The surface that this nanobody covered on its target, a VRR-NUC domain-containing protein, was mostly helical. A helix near the target's N-terminus presented lysines among polar and hydrophobic side chains, and a helical stretch much later in the sequence added a leucine and an aspartate.

Target sequence: MRHLEDNLQKSIIKYWDLKYPKWKKRLACVPNGGKRNAIEAAKFKQMGVRAGFPDLILLIPNKFYPFCGIELKIKTGRQSEHQKEYQKEFESIGAKYVVVRSLDEFIKVVNDYLKYV

Starting nanobody: QVQLQESGGGLVQAGGSLRLSCAVSGITFSAYHFYWYRQAPGKQRELVAIIISTGITIYADSAKGRFTISRDNTKNTVYLQMDNLKPEDTAVYYCNALAGDDEYWGQGTQVTVSS

Predicted complex (target, then binder):
């Protein structure tokens, strides 16, 4: 699961950095994953790691949205309840939230988003 | 066993052309994105070109207009056509494959462009 989503994320970052080098810093990972024992999990929670936060943030405002949260899922993976809560949080402040399952899907979403920059 | 085998490197005069090949075995070729990287002496490895499993291509600014990445799903081979070569293109060129399952690297092929 995690290995497969990591490779999807790698492909997205490789694409972004090559296609939009002037905007390299505008797409960033929020590291909220990894294997953790109970002590490490409590420490990361105390540091503000939030269950369900999107994997990537696109920090480019467009005509309709101030920014876009991007959740990565492989195959038939579904949003967790925490991820659904974060979708509501993003949408409540007018931000865009998307679920992306492939590099091709990412490209389509970003192309549509950037039309209105 | 997965293999990425680059070939087609060599010595060429500035202004010349080379075609690199990356022969791929041991994976479902059509499912992978492919990448050409290069590494010049004393420099960090840099991404030169991407070809996505669906055929979309992306190029570094240094390669645009001179290099063309392509794939042949029937021969399980990725190509990098390099035209109007410059001494700055001298490097070891690496083929890289990535899909949701795994990432693989070739051993590299040397390209040397003389002035």
């Amino acid at each position: 699961m995690r290995h497969l989503e990591d490779n999807l994320q790698k492909s997205i970052i490789k694409y972004w950095d090559l296609k939009y080098p002037k905007w390299k810093k505008r797409l960033a990972c929020v590291p909220n994953g990894g294997k953790r024992n109970a002590i490490e999990a409590a420490k990361f929670k105390q540091m503000g790691v939030r269950a369900g936060f999107p994997d990537l943030i696109l920090l480019i405002p467009n005509k309709f949205y101030p920014f876009c949260g991007i959740e990565l899922k492989i195959k038939t993976g579904r949003q967790s309840e925490h991820q659904k809560e974060y979708q509501k949080e993003f949408e409540s402040i007018g931000a865009k939230y998307v679920v992306v399952r492939s590099l091709d899907e990412f490209i389509k979403v970003v192309n549509d988003y950037l039309k209105y920059v | 066993q997965v293999q990425l085998q680059e070939s087609g490197g060599g010595l060429v005069q500035a202004g010349g052309s080379l075609r690199l090949s990356c022969a791929v075995s041991g994976i479902t070729f059509s499912a992978y994105h492919f990448y050409w990287y290069r590494q010049a002496p004393g420099k960090q490895r840099e991404l030169v070109a991407i070809i996505i499993s669906t055929g979309i291509t992306i190029y570094a600014d240094s390669a645009k207009g001179r290099f063309t990445i392509s794939r042949d799903n029937t021969k399980n081979t990725v190509y990098l056509q390099m035209d109007n070569l410059k001494p700055e293109d001298t490097a070891v060129y690496y083929c890289n494959a990535l899909a949701g399952d795994d990432e693989y690297w070739g051993q590299g092929t040397q390209v040397t462009v003389s002035s």

Nothing was measured in a laboratory: the structures were predicted, and each effect was judged by computation. Residues are numbered sequentially along each chain, not by an antibody convention.

In the starting design, the binder's CDR3 lay against the target's His3, Leu4, Asn7, Lys10, Ser11 and Lys14, with binder Glu103 forming salt bridges to both lysines. CDR1 touched the target's Lys14 and Leu103, while CDR2 reached its Lys14, Tyr15, Leu18, Lys19, Leu103 and Asp104. From the binder's framework, Tyr37 hydrogen-bonded to target Lys14 and Leu47 rested on target Leu18. Each mutant carried one change to the binder and was compared with the best design so far, initially the starting design.

Leu98Thr, in CDR3, was predicted to destabilize the complex greatly. The leucine had lain across the target's Asn7, Lys10, Ser11 and Lys14, whereas with threonine the binder could not be placed reliably. A shorter, more polar side chain probably could not cover the same stretch of helix.

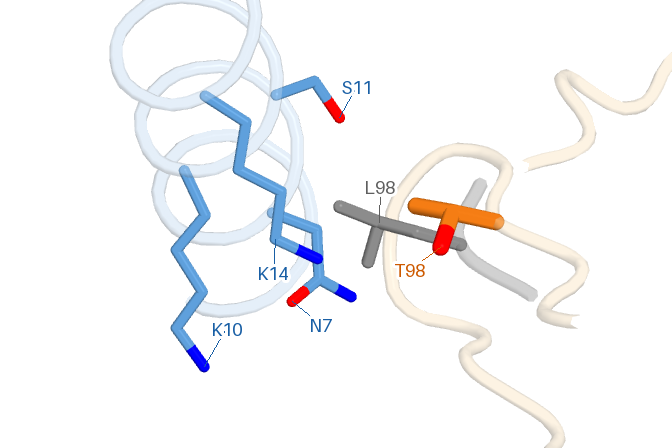
Leu98Thr is shown with the old side chain in gray, the new one in orange, and the target's Asn7, Lys10, Ser11 and Lys14 in blue. Throughout, dashed lines are the polar contacts of just the one model drawn; the text goes by what most predictions agree on, which may be fewer bonds.

Ala31Leu, in CDR1, was computed to be unfavorable. The alanine had made no consistent contact with the target, and the mutant's position on the target was uncertain, so the contacts did not explain the loss.

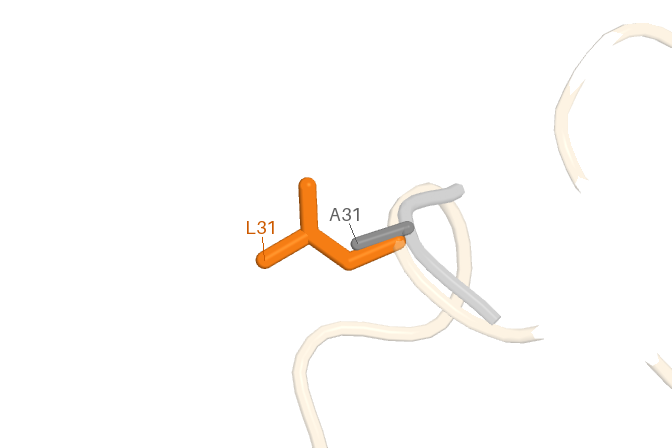
Ala31Leu is shown with no target residue near enough to be drawn.

With Leu98Pro, predicted affinity was much lower. No dependable arrangement replaced the one in which leucine had covered the target helix from Asn7 to Lys14. Proline lacks leucine's reach and also restricts the backbone, so it may have both removed packing and bent CDR3.

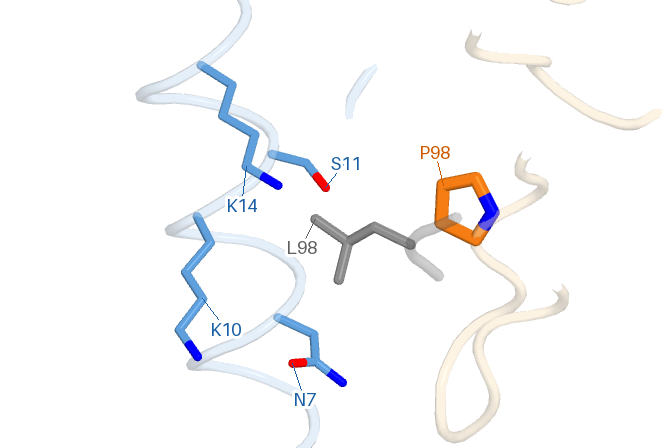
Leu98Pro is shown beside the target's Asn7, Lys10, Ser11 and Lys14.

Thr54Phe, in CDR2, was predicted to be very harmful. The threonine had rested against the target's Asp104 and hydrogen-bonded to it, while the mutant had no well-defined binding mode. Phenylalanine offers a carboxylate no hydroxyl, and its large nonpolar ring was probably a poor neighbor for that charge.

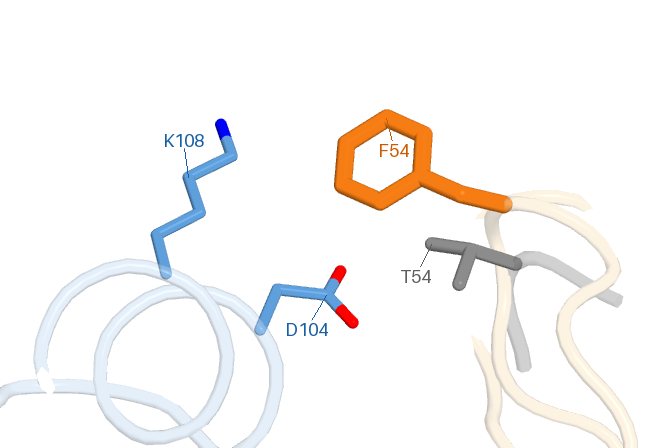
Thr54Phe is shown with the target's Asp104 and Lys108.

The CDR3 change Ala99Glu was computed to be strongly unfavorable. Alanine had hydrogen-bonded to the target's Asn7 through its backbone, and the mutant complex was too uncertain to read. Glutamate has the same backbone groups, which suggested that the loop did not accommodate the added bulk or charge.

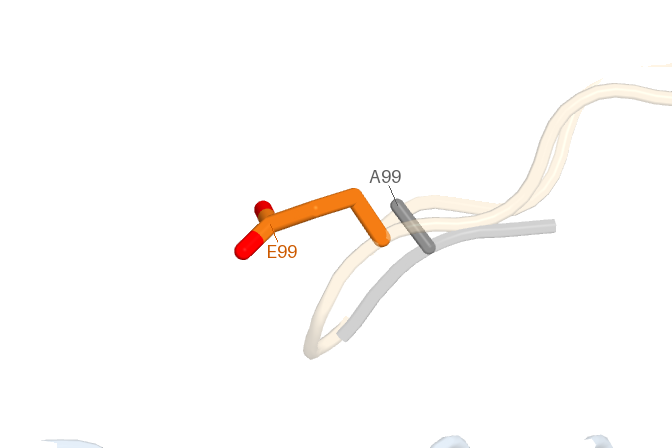
Ala99Glu appears alone, with no target residue close enough to draw.

Thr54Arg was predicted to destabilize the complex severely. An arginine might in principle have replaced threonine's hydrogen bond to target Asp104 with a salt bridge, but no trustworthy placement emerged. Together with the phenylalanine result, this suggested that a large side chain fitted poorly here even when its charge was complementary.

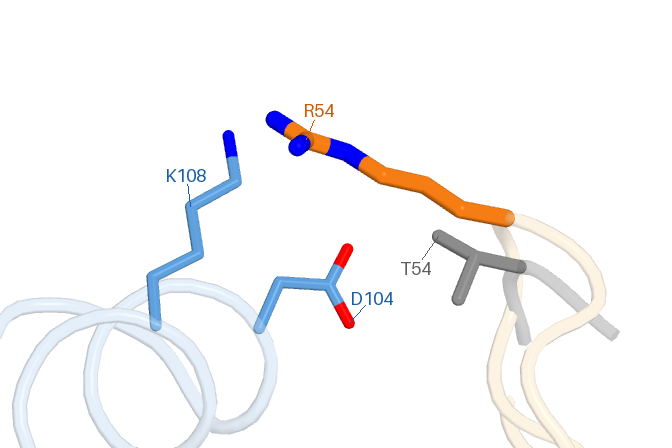
Thr54Arg is shown with the target's Asp104 and Lys108.

Predicted affinity was far lower for Asn96Leu, at the base of CDR3. The asparagine had formed a hydrogen bond with the target's Lys14, and the mutant's contacts could not be assigned. Leucine is similar in size but cannot accept that bond, so it probably deprived the lysine's charged tip of a partner.

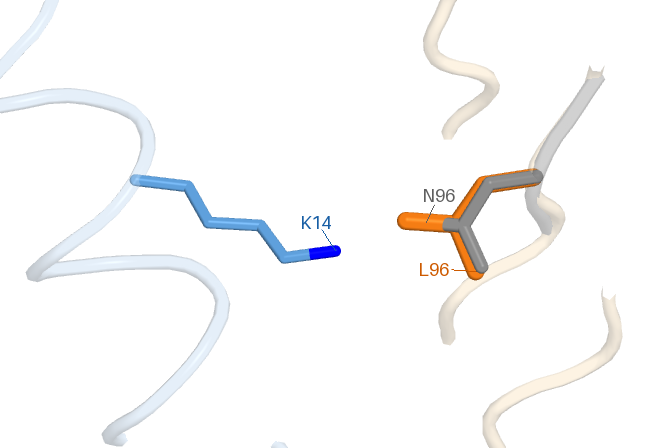
Asn96Leu is laid onto the earlier design's pose, beside the target's Lys14.

Asp101Pro, further along CDR3, was predicted to be harmful. The aspartate had made backbone hydrogen bonds to the target's His3 and Asn7 and leaned on its Leu4, whereas the mutant's binding geometry was unclear. Proline has no backbone amide hydrogen and permits few conformations, and either property could have disturbed these main-chain contacts.

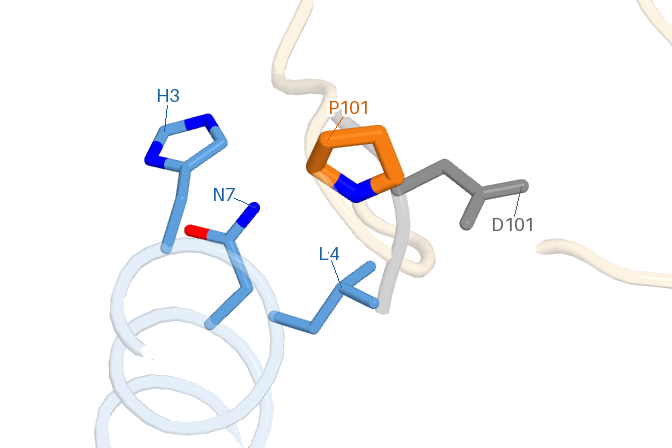
Asp101Pro is shown with the target's His3, Leu4 and Asn7.

In CDR1, Tyr35Thr was computed to be highly unfavorable. The tyrosine had lain against the target's Lys14, and without it the binder had no reliable position. An aromatic ring gives the hydrocarbon part of a lysine a broad surface to rest on, which threonine was probably too short to supply.

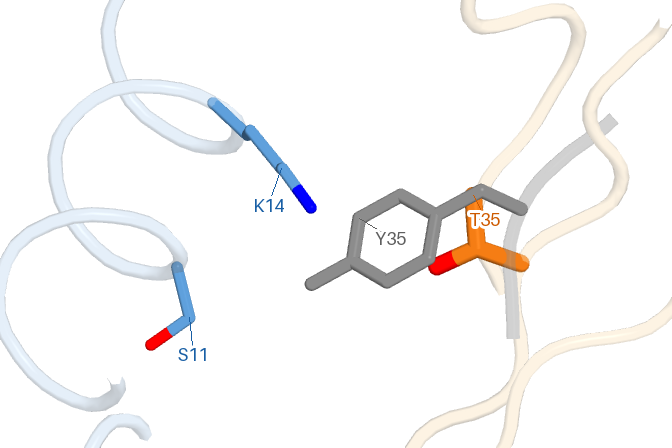
Tyr35Thr is shown with the target's Ser11 and Lys14.

Leu98Lys gave a much lower predicted affinity. Leucine's neighbors on the target had included Lys10 and Lys14, and the mutant yielded no credible complex. Lysine has ample length, but it probably brought a positive charge close to like charges while giving up leucine's branched, nonpolar shape.

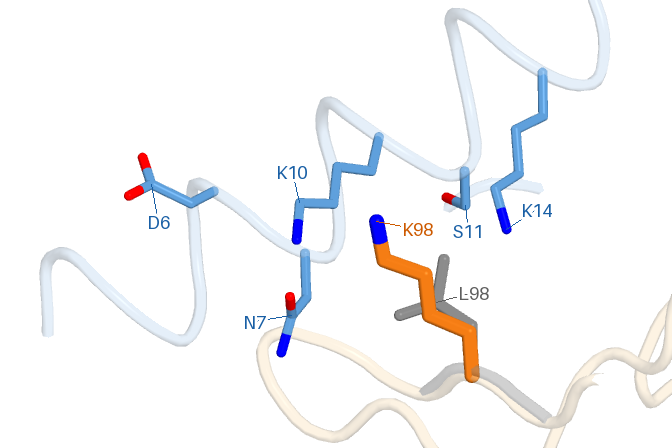
Leu98Lys is overlaid on the earlier design's pose, with the target's Asp6, Asn7, Lys10, Ser11 and Lys14.

His33Phe, in CDR1, was predicted to be very harmful. Histidine had sat against the target's Leu103, and the mutant could not be positioned with confidence. Phenylalanine would ordinarily suit a leucine neighbor, so that contact did not explain the result, although histidine's smaller size or polar nitrogens may have mattered.

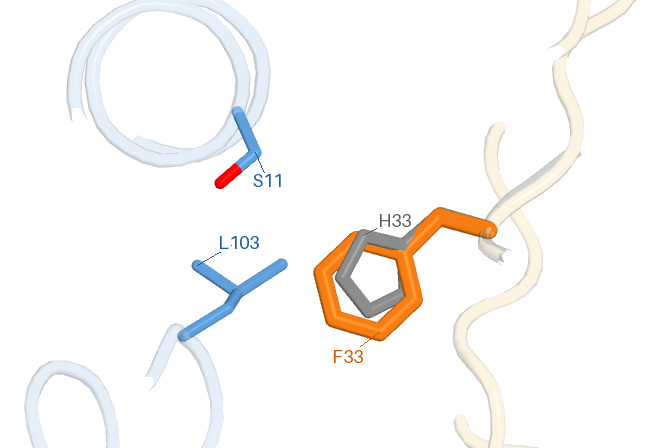
His33Phe is laid onto the earlier design's pose, with the target's Ser11 and Leu103.

Thr54Ser was predicted to stabilize the complex. Serine kept the hydrogen bond to the target's Asp104 but no longer pressed against it as threonine had. Given the losses with phenylalanine and arginine, the useful feature appeared to be a hydroxyl on a small side chain, with threonine's methyl unnecessary or in the way. This mutant replaced the starting design as the best design so far.

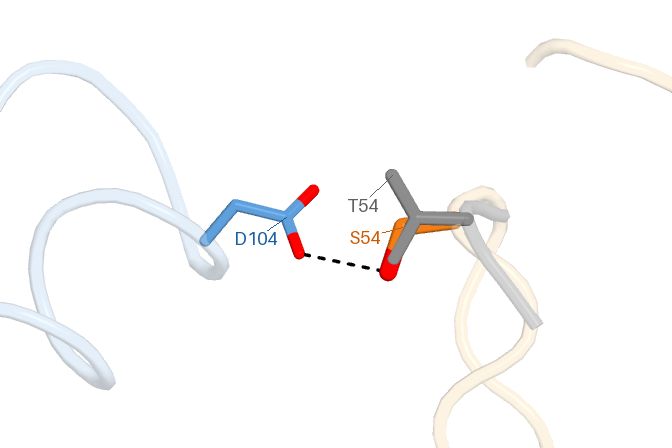
Thr54Ser is shown beside the target's Asp104.

Asn96Leu, repeated with Ser54 in place, was again computed to be strongly unfavorable. As before, a complex with a hydrogen bond from the asparagine to target Lys14 gave way to an uncertain one. The change in CDR2 had apparently not made this polar contact dispensable.

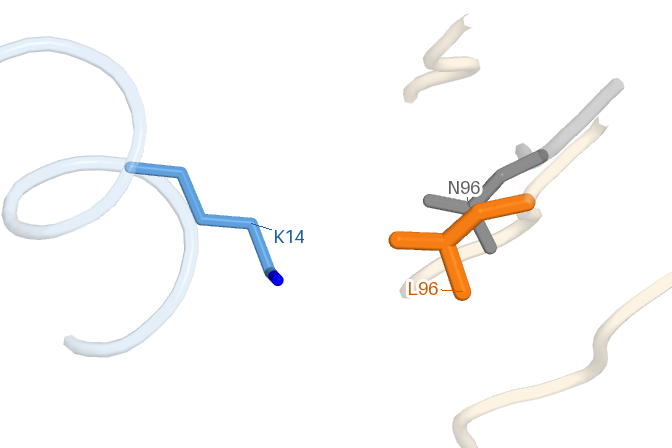
Asn96Leu is shown beside the target's Lys14.

Asn96Trp was predicted to destabilize the complex greatly. It removed the amide that had bonded to target Lys14 and left no clear binding mode. Tryptophan may also have crowded the site, but since the much smaller leucine had fared badly too, the missing hydrogen-bond acceptor was the simpler shared explanation.

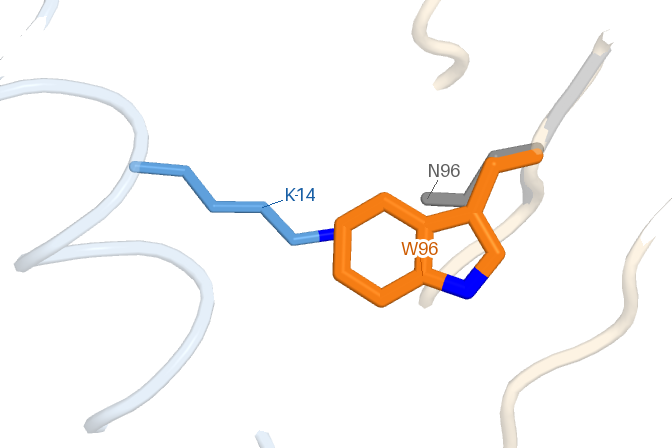
Asn96Trp is overlaid on the earlier design's pose, with the target's Lys14.

Ser53Arg, in CDR2, was predicted to be harmless but brought no clear gain. The serine had only grazed the target's Asp104, and the arginine found no lasting contact despite the nearby negative charge. There seemed to be little interaction to lose at this position, and the change was not kept.

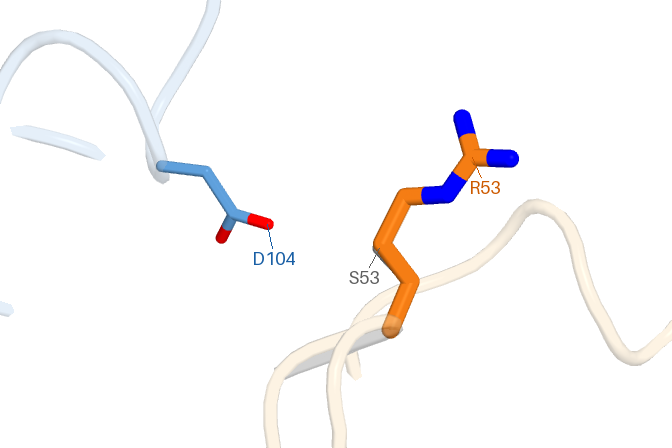
Ser53Arg is shown with the target's Asp104.

Predicted affinity was higher with Ile52Thr, also in CDR2. Both side chains rested on the target's Leu103, so the contacts alone did not account for the gain. Threonine keeps a branched shape while being smaller and more polar, which may have suited a spot near target Asp104. The change joined Ser54 in the best design so far.

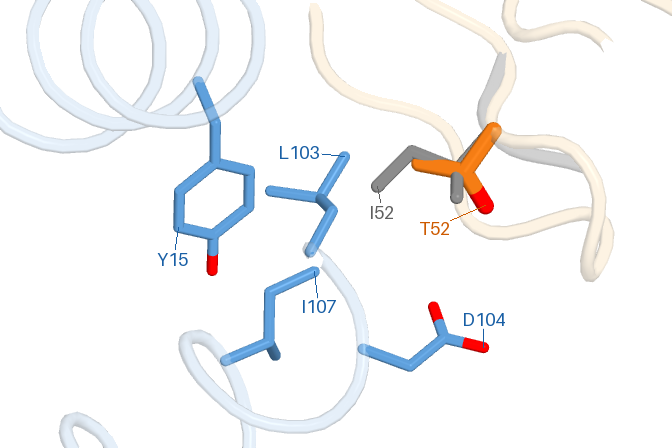
Ile52Thr is shown among the target's Tyr15, Leu103, Asp104 and Ile107.

The CDR2 change Ile58Val was computed to be favorable. Valine lay against the target's Tyr15, Leu18 and Lys19, just as isoleucine had. The unchanged partners left the reason open, though a nonpolar side chain shorter by one carbon may have settled more easily into this patch. Val58 was carried forward with Thr52 and Ser54.

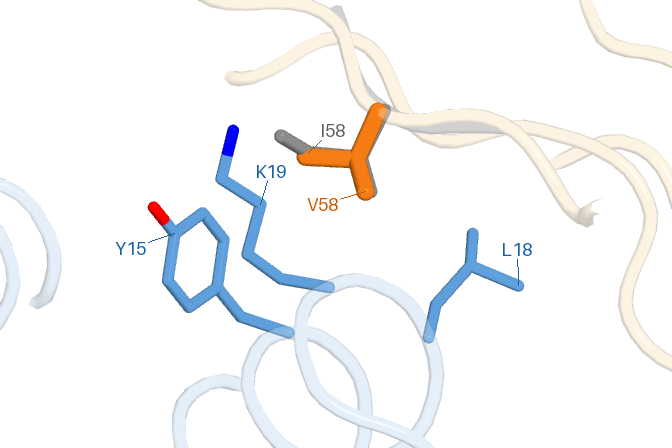
Ile58Val is shown with the target's Tyr15, Leu18 and Lys19.

Tyr35Ser was predicted to be severely harmful, and the tyrosine was retained. With the ring that had flanked target Lys14 removed, the binder's placement became unreliable. Serine, like threonine before it, offered a hydroxyl without the ring, which strengthened the inference that this position depended on tyrosine's surface and reach.

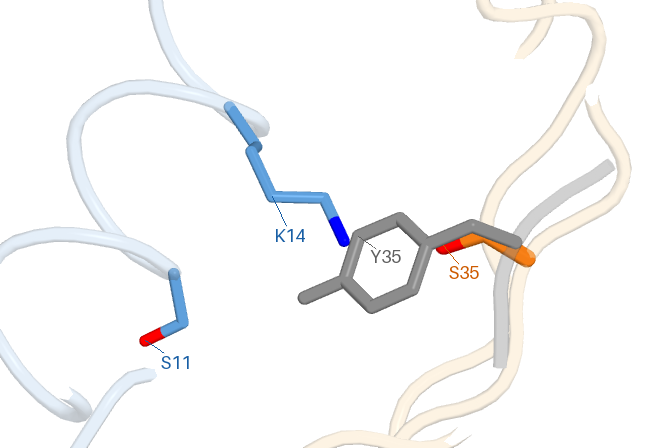
Tyr35Ser is shown with the target's Ser11 and Lys14.

Ala99Gly was predicted to be helpful. Glycine preserved the backbone hydrogen bond that alanine had made to the target's Asn7, so no new contact explained the gain. Dropping the side chain may have let CDR3 adopt a more comfortable conformation, a reading consistent with the loss seen for the larger glutamate. The change was kept.

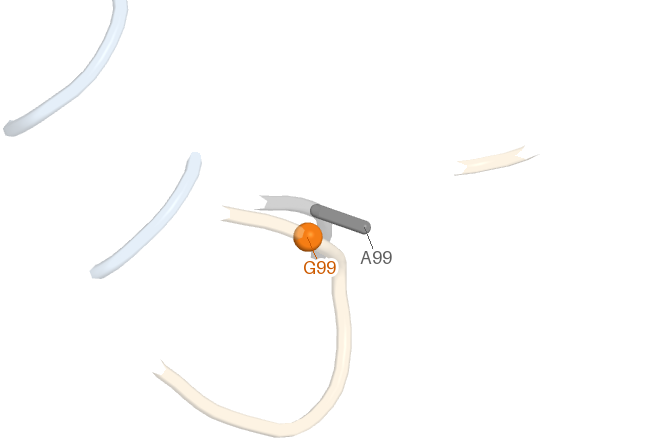
Ala99Gly is shown without target residues, none being close enough to draw.

The best design overall combined Ile52Thr, Thr54Ser, Ile58Val and Ala99Gly. Its interface was modelled with confidence, and it was computed to be far more favorable than the starting design.

Final nanobody: QVQLQESGGGLVQAGGSLRLSCAVSGITFSAYHFYWYRQAPGKQRELVAIITSSGITVYADSAKGRFTISRDNTKNTVYLQMDNLKPEDTAVYYCNALGGDDEYWGQGTQVTVSS

Each retained change made a side chain smaller while keeping its partners on the target. In the final complex, binder Ile56 also rested on target Ile107 and binder Leu47 reached target Lys14 as well as Leu18, while binder Asp101 was no longer among the steady contacts. These shifts could not be traced to any single change.

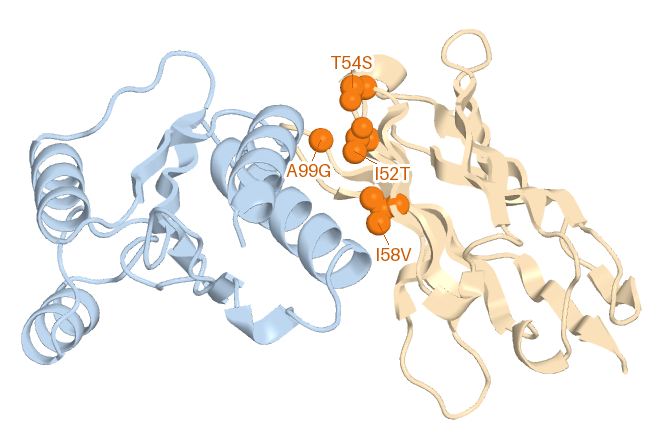
The whole final complex is shown with the target in pale blue, the binder in pale orange, and the side chains that differ from the start as orange spheres.

Taken together, the predictions favored a binder that surrounded the target's Lys14 with both nonpolar surface and polar partners. The binder's Tyr35, Leu47, Ile50 and Leu98 supplied the packing, Tyr37 and Asn96 the hydrogen bonds, and Glu103 the salt bridges to target Lys10 and Lys14. The mutants supported an aromatic ring at binder position 35, a compact hydrogen-bond acceptor at 96 and leucine's nonpolar bulk at 98. The other residues in this group were never varied, so their roles rested on modelled contacts alone.

Around that center, the predictions favored modest side chains on the binder: histidine at 33 and threonine at 52 against target Leu103, serine at 54 for target Asp104, valine at 58 on target Tyr15, Leu18 and Lys19, and glycine at 99, whose backbone joined that of Gly100 in bonding to target Asn7. They disfavored proline at binder positions 98 and 101, leucine at 31, phenylalanine at 33, bulky residues at 54, hydrophobic replacements at 96, and added charge at 98 or 99. Above all, they favored conservative trimming that preserved existing contacts in CDR2 and at position 99, with the side chains around the target's Lys14 left intact.